Scientist: The target is a vWA domain-containing protein from Vulcanisaeta.

Target sequence: MLTRSRSNSKHVICVTDGRTVNSSMCIKEAVKLRRSGTTISTIAIGENSDDELLMRLSKIGGGLFIKISSIHDLGKALIMDKLHSI

Starting minibinder: SPELPFSDRLARLLADAARAGVPLFIELRSDPDTRTWELVVRAFDAERDRWRVPDPLERGPGSEAAARRVVREALERELRRQ

The predicted pose of the binder on its target:
């Protein structure tokens, strides 16, 4: 079906600064993205982020897990992820 | 149009995702046929138990490389203002 060519996502970045309560939906989305050929990196912000989930998502997605202490560092983290592309 | 700085718009989306109890999924999409790109955000709709793709956070002409440059430059500009 060639009508689906409006988007060619190659890399997704998954970011949180808080608790995750629906981890199964996050994993399902990551698997769907990876099967479509998309890599996934994750960025955990601060003390309240769900680091275990984000590490799992990056492993599924073949990308990086990056931990930062503040949203003010998000730009640097996005640049650091350039090897897996954003 | 969203006139807020890029980092502020993203921070608002992160706060919304945190209230929904899920991470924010940010995608860089490019279309080689139209030679355009979109930076989109997947938001979780807890009432419908599904992901939605609202309007792009950013969009523009060119390749994926052009998109990365635009996003990086916007973020670097925002960091310098702090």
């Amino acid at each position: 079906m060639l009508t689906r060519s409006r988007s060619n996502s190659k890399h997704v970045i998954c970011v949180t600064d808080g608790r995750t309560v629906n981890s199964s939906m996050c994993i399902k989305e990551a698997v769907k993205l990876r099967r479509s050929g998309t890599t996934i990196s994750t960025i955990a912000i601060g003390e309240n982020s769900d680091d275990e989930l984000l590490m799992r998502l990056s492993k599924i997605g073949g990308g990086l897990f990056i931990k930062i202490s503040s949203i003010h560092d998000l730009g640097k983290a996005l640049i650091m992820d350039k090897l897996h592309s954003i | 149009s969203p006139e807020l700085p890029f980092s502020d718009r993203l921070a608002r989306l992160l706060a919304d995702a945190a209230r929904a109890g899920v991470p924010l999924f940010i995608e860089l999409r490019s279309d080689p046929d139209t030679r355009t790109w979109e930076l989109v955000v997947r938001a979780f709709d807890a009432e419908r138990d599904r992901w939605r793709v609202p309007d792009p956070l950013e969009r523009g002409p060119g390749s994926e490389a052009a998109a990365r440059r635009v996003v990086r430059e916007a973020l670097e500009r925002e960091l310098r203002r702090q």

Colleague: Every structure and effect here comes from a computer prediction, with no laboratory measurement behind it.

Scientist: The first round makes L14I, F25I and Q82E in the binder. Leu14, in helix 1, contacts target Val15 and Ile71; Phe25, in strand 1, covers target Val12, Cys14, Glu29 and Leu33; Gln82 hydrogen-bonds to target His72. What happens?

Colleague: Predicted binding is sharply reduced, with no reliable pose. Isoleucine may fill these sites poorly, though no substitution is isolated. The starting design remains the parent sequence.

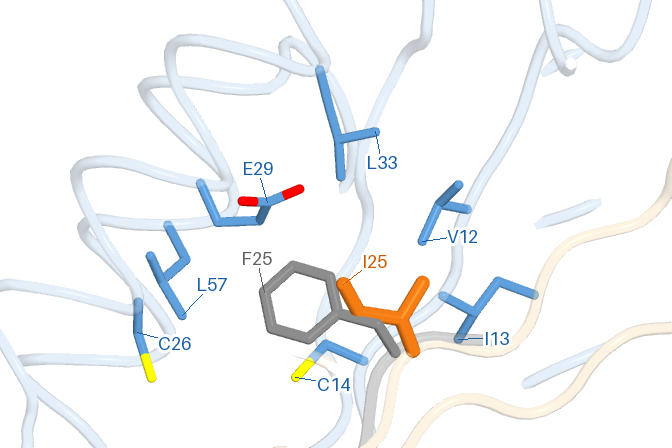
F25I near target Val12, Cys14, Glu29 and Leu33, with the old side chain gray, the new one orange and target residues blue. In every panel, a dashed line is a polar contact in that particular model; only those that persist from model to model count as bonds in the text.

Scientist: What about E27L, D31E and E64V? Glu27, in strand 1, rests on target Val12; Asp31 grazes target Arg6, and Glu64 grazes target Lys10 and Ser85.

Colleague: They greatly reduce predicted binding, leaving the placement uncertain. Losing acidic side chains near a basic stretch of the target might contribute.

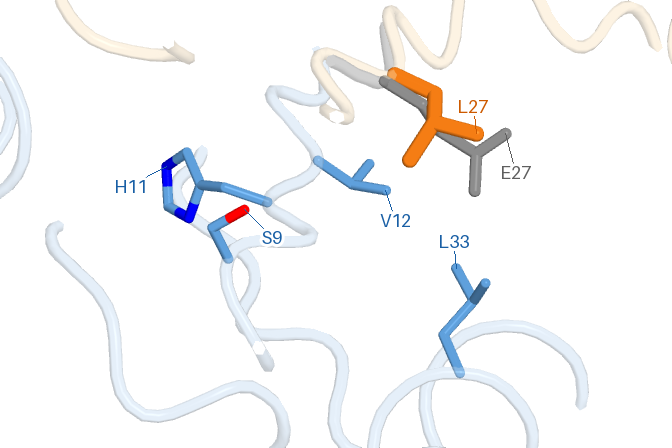
E27L near target Ser9, His11 and Val12.

Scientist: Next come L14E, P23V and S30T. Leu14 meets target Val15 and Ile71, loop residue Pro23 meets target Cys14 and Cys26, and Ser30 brushes target Ser7 and Asn8.

Colleague: Predicted binding is heavily reduced, and no dependable pose emerges. Glutamate probably suits Leu14's hydrophobic surroundings badly.

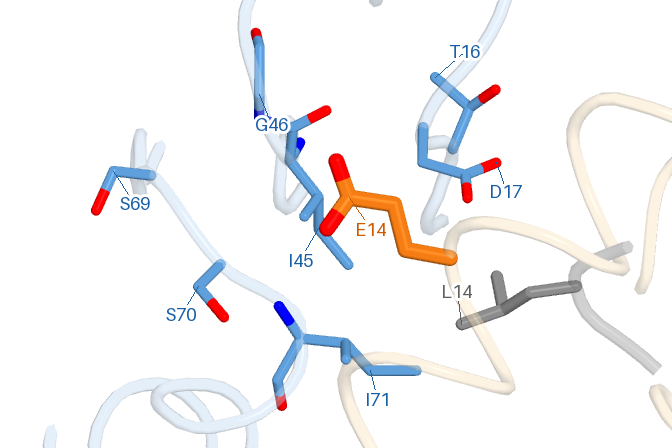
L14E, overlaid on the earlier pose, near target Thr16, Asp17 and Ile71.

Scientist: And the strand substitutions L24F, R42L and D49H? Leu24 pairs backbones with target Val15, Arg42 forms a salt bridge with target Glu29, and Asp49 grazes target Met25.

Colleague: Predicted binding is much reduced, without a trustworthy pose. Leucine cannot form that salt bridge, which may be part of the cost.

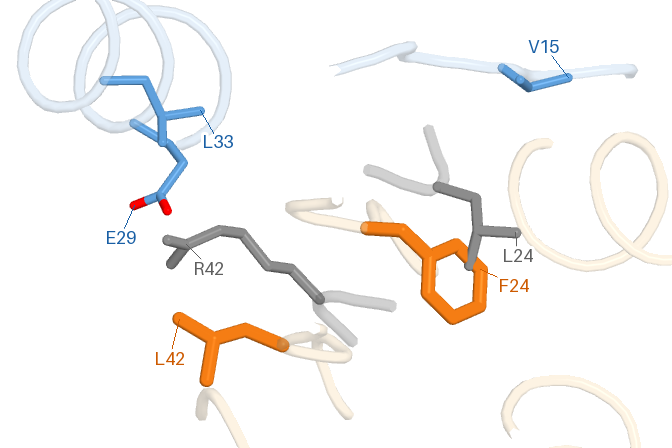
L24F and R42L, overlaid on the earlier pose, near target Val15, Glu29 and Leu33.

Scientist: R50E and E58L change strand 3 residues that have no lasting target contact. How do they fare?

Colleague: Predicted binding is improved, and both enter the parent sequence. Neither new residue holds a contact, so the interface offers no explanation.

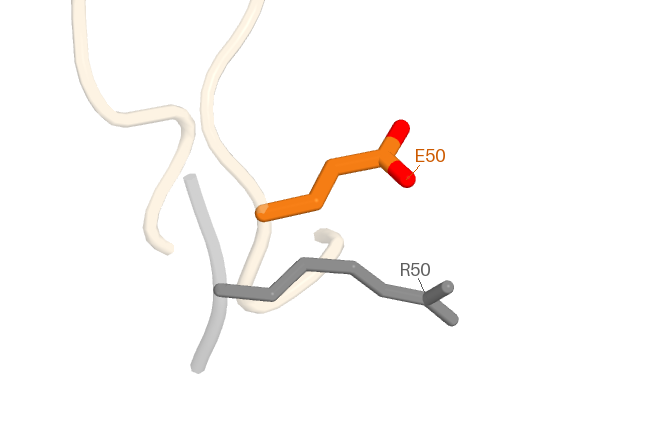
R50E, with no target residue close enough to draw.

Scientist: Now F44M, P54L and P56G. Phe44, in strand 2, lies against target Met25, while the strand 3 prolines make no steady contact.

Colleague: These improve predicted binding and are carried forward. Met44 still meets target Met25, and binder Trp51 gains a hydrogen bond to target Glu29. Removing the prolines perhaps lets strand 3 settle differently.

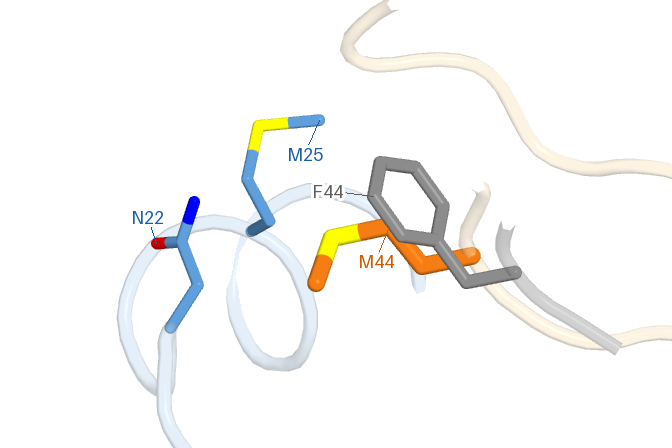
F44M beside target Asn22 and Met25.

Scientist: What of A18K with L24F? Ala18, in helix 1, just reaches target Asp17, and Leu24 pairs with target Val15.

Colleague: Predicted binding is strongly reduced, so the parent sequence stays. Lys18 forms a salt bridge with target Asp17 and Phe24 presses on target Val15, but the binder shifts and helix 1 loses target Val15, Ile71 and Leu74. The added bulk may pry that helix away.

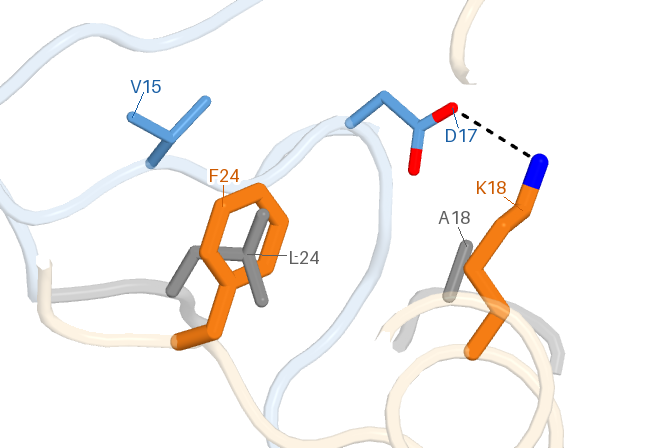
L24F and A18K beside target Val15 and Asp17.

Scientist: Consider P23E, I26M and E27Q. Pro23 touches target Cys14 and Cys26, Ile26 pairs backbones with target Ile13, and Glu27 touches target Val12.

Colleague: The pose becomes unreliable, with predicted binding greatly reduced. A charge against the cysteines could be costly, as could disturbing the paired strand.

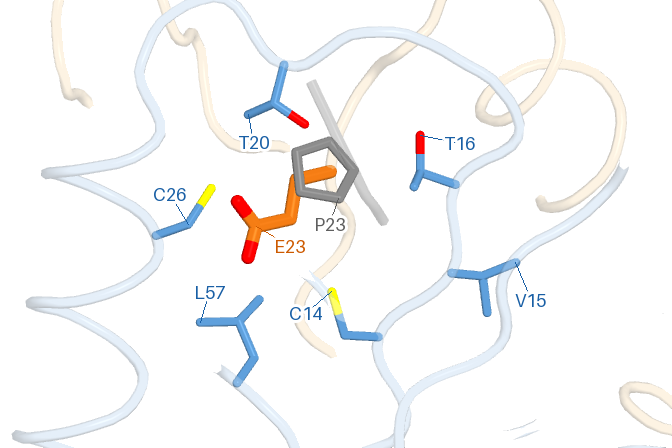
P23E, overlaid on the earlier pose, near target Cys14, Thr20 and Cys26.

Scientist: How about R42V, L58S and P61E? Only Arg42 holds a contact, its salt bridge to target Glu29.

Colleague: Predicted binding is severely reduced. Val42 makes no lasting contact, the binder moves, and helix 1 loses its hydrophobic partners. Together with R42L, this suggests the salt bridge helps position the binder.

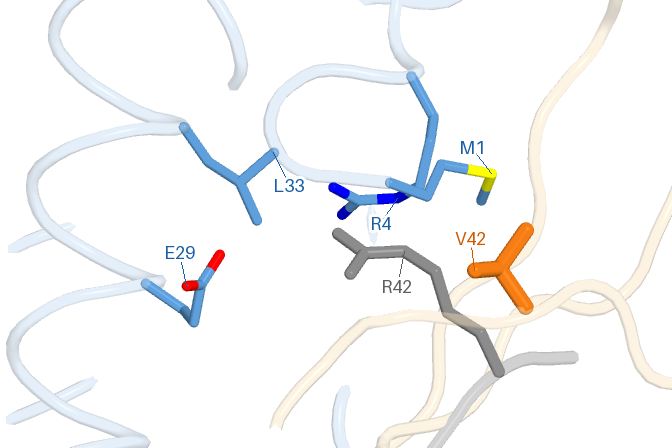
R42V near target Glu29 and Leu33.

Scientist: Then L39P and L79F. Leu39, in strand 2, has no steady contact; Leu79, in helix 2, leans on target Gly75 and Lys76.

Colleague: Predicted binding is reduced. In a shifted pose, Phe79 reaches target Val15, Asp17, Ile45 and Ile71, while helix 1 loses its hold. The ring may compete for that patch, or proline may distort the strand.

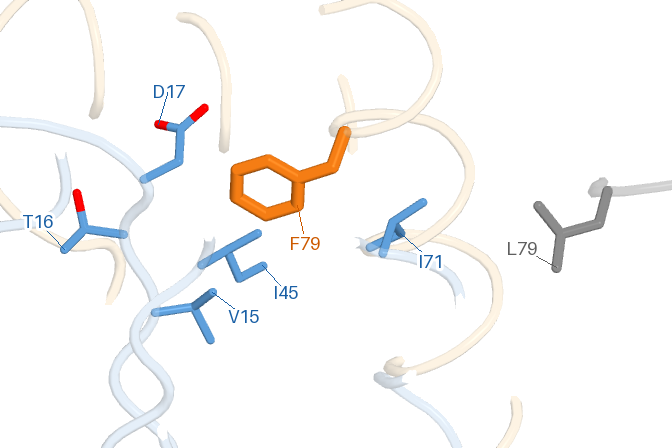
L79F near target Val15, Ile45 and Ile71, with the old binder overlaid on the new pose.

Scientist: What do I26M and D33Q do? Ile26 pairs with target Ile13, and loop residue Asp33 has no stable contact.

Colleague: They reduce predicted binding drastically, and no convincing pose remains. Both variants with I26M fare this way, hinting that beta-branched isoleucine supports the strand better than flexible methionine.

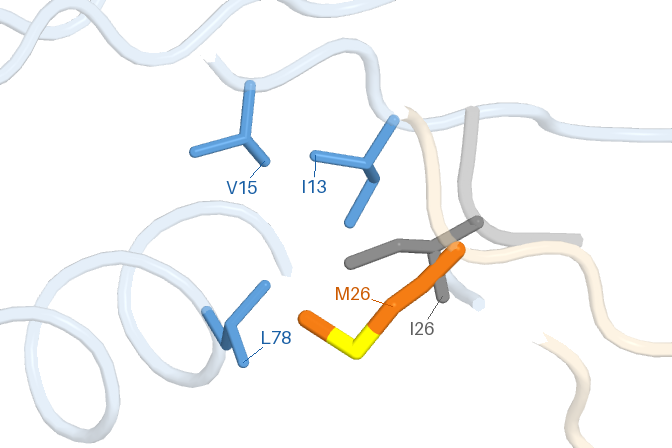
I26M, overlaid on the earlier pose, near target Ile13, Val15 and Leu78.

Scientist: Take G21W and W51N. Loop residue Gly21 makes a backbone hydrogen bond with target Val21, and Trp51 both covers and hydrogen-bonds to target Glu29.

Colleague: Predicted binding is markedly reduced. Trp21 touches target Arg19 but lacks the backbone bond, while Asn51 keeps its hydrogen bond without the packing. The loop may need glycine's flexibility, and asparagine may be too small.

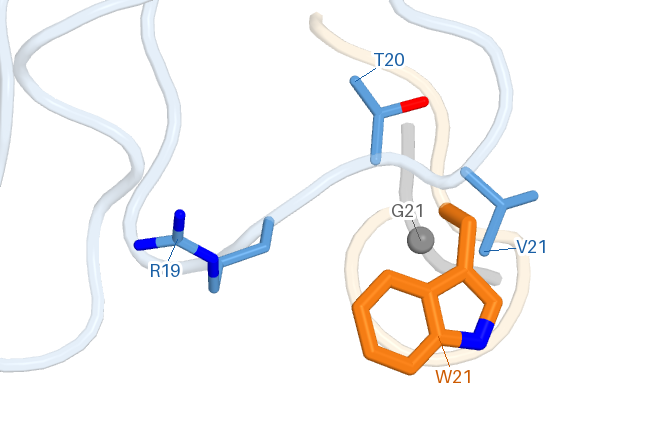
G21W beside target Arg19, Thr20 and Val21.

Scientist: Next are L24I, M44F and A67G. Leu24 pairs with target Val15, Met44 contacts target Met25, and Ala67, in helix 2, holds no contact.

Colleague: Predicted binding is improved, and all three join the parent sequence. Ile24 keeps the pairing and also packs against target Val15; the restored Phe44 meets target Asn22 and Met25. Isoleucine's preference for strands may help, but the credit cannot be divided.

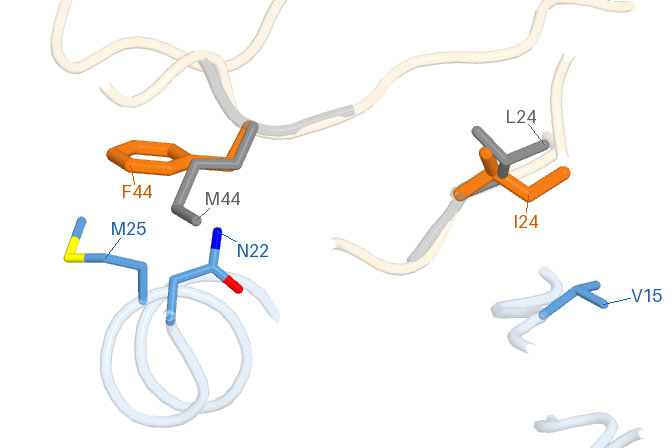
L24I and M44F beside target Val15, Asn22 and Met25.

Scientist: And L10E, S30T and D33G? Leu10, in helix 1, contacts target Leu74, Ser30 skims target Ser5 and Arg6, and Asp33 has no steady partner.

Colleague: Predicted binding is steeply reduced, with no credible pose. Putting a charge into a leucine-to-leucine contact is a plausible cause.

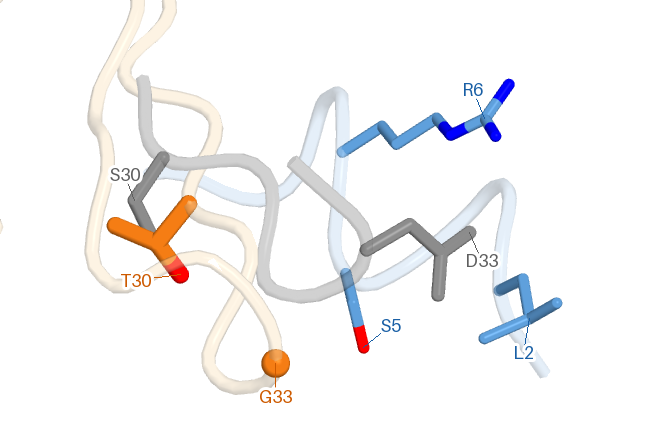
S30T and D33G, overlaid on the earlier pose, near target Leu2, Ser5 and Arg6.

Scientist: What about I24M, D33S and L79H? Ile24 pairs with and packs against target Val15, Asp33 remains unengaged, and Leu79 touches target Gly75 and Lys76.

Colleague: Predicted binding is reduced by a wide margin. His79 keeps only target Lys76, and binder Trp51 loses its hydrogen bond. Met24 retains its contacts, so touching target Val15 is apparently not enough. These modest changes explain the drop only partly.

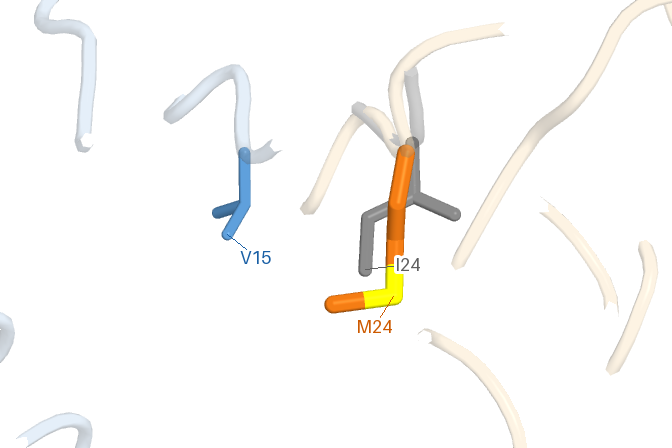
I24M beside target Val15.

Scientist: Now D33N, E64M and L75H. Asp33 has no steady contact, Glu64 grazes target Lys10, and Leu75, in helix 2, sits against target Leu78 and Ile79.

Colleague: They reduce predicted binding. Met64 brushes target Asn8, and binder Trp51 again loses its hydrogen bond. His75 keeps leucine's partners, but its polar ring probably suits them less well.

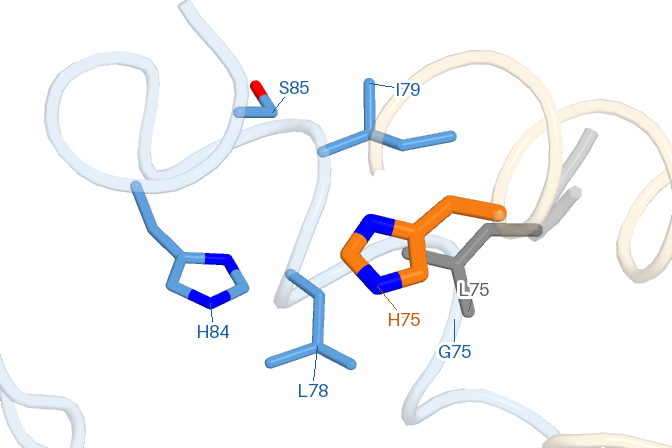
L75H beside target Leu78 and Ile79.

Scientist: How do F25R and R72V fare? Phe25 covers target Cys14, Glu29 and Leu33, and Arg72, in helix 2, touches target Leu83.

Colleague: Predicted binding is greatly reduced. Arg25 contacts target Val12 and Cys14 but makes no salt bridge with target Glu29, and Val72 meets target Lys82. Binder Gly21 and Pro23 also lose contacts. Given F25I too, this site seems to prefer a broad aromatic ring.

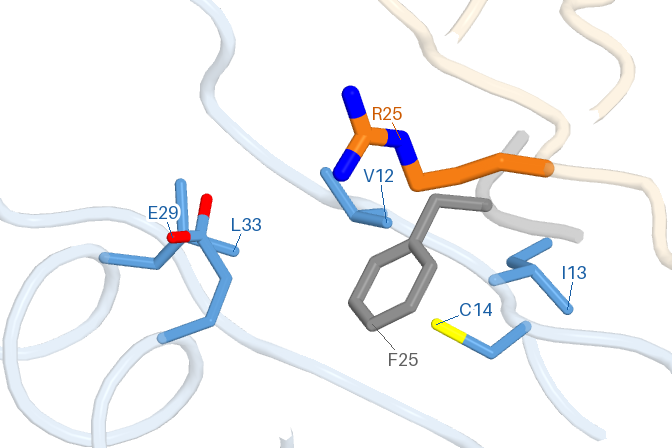
F25R near target Val12, Cys14, Glu29 and Leu33.

Scientist: Which design comes out best overall?

Colleague: The one from round 13, with a confident interface and predicted binding much improved over the start. It carries L24I, R50E, P54L, P56G, E58L and A67G.

Final sequence: SPELPFSDRLARLLADAARAGVPIFIELRSDPDTRTWELVVRAFDAERDEWRVLDGLLRGPGSEAAGRRVVREALERELRRQ

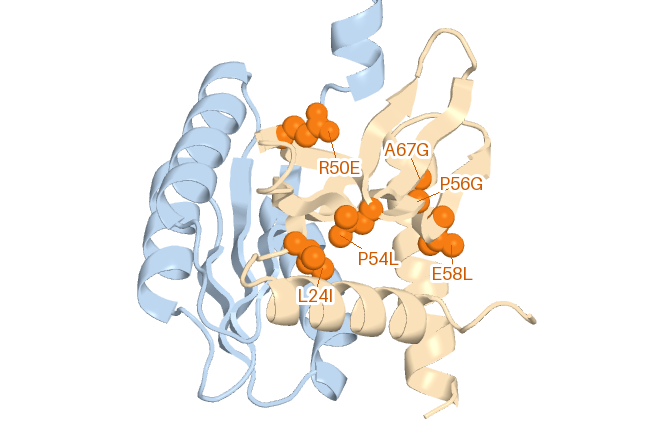
The final complex, with the target pale blue, the binder pale orange and side chains that differ from the start as orange spheres.

Scientist: So what does this target want from a binder?

Colleague: Substitutions always come in groups, so individual preferences are inferences. The predictions favor a binder strand paired with target Ile13 and Val15, with isoleucine at binder positions 24 and 26, aromatic Phe25 between them, and Gly21 and Pro23 leading in.

On one side, they favor binder Leu10 and Leu14 against target Leu74, Ile71 and Val15, and binder Leu75 and Leu79 along the target helix spanning Gly75 to Ile79. On the other, binder Arg42 and Trp51 engage target Glu29, while binder phenylalanine or methionine at 44 covers target Met25.

They disfavor charged or polar side chains at the hydrophobic contacts, extra bulk at binder positions 21, 24 and 79, and losing the Arg42 salt bridge. New contacts are not favored when they come at the cost of helix 1's hold on the target.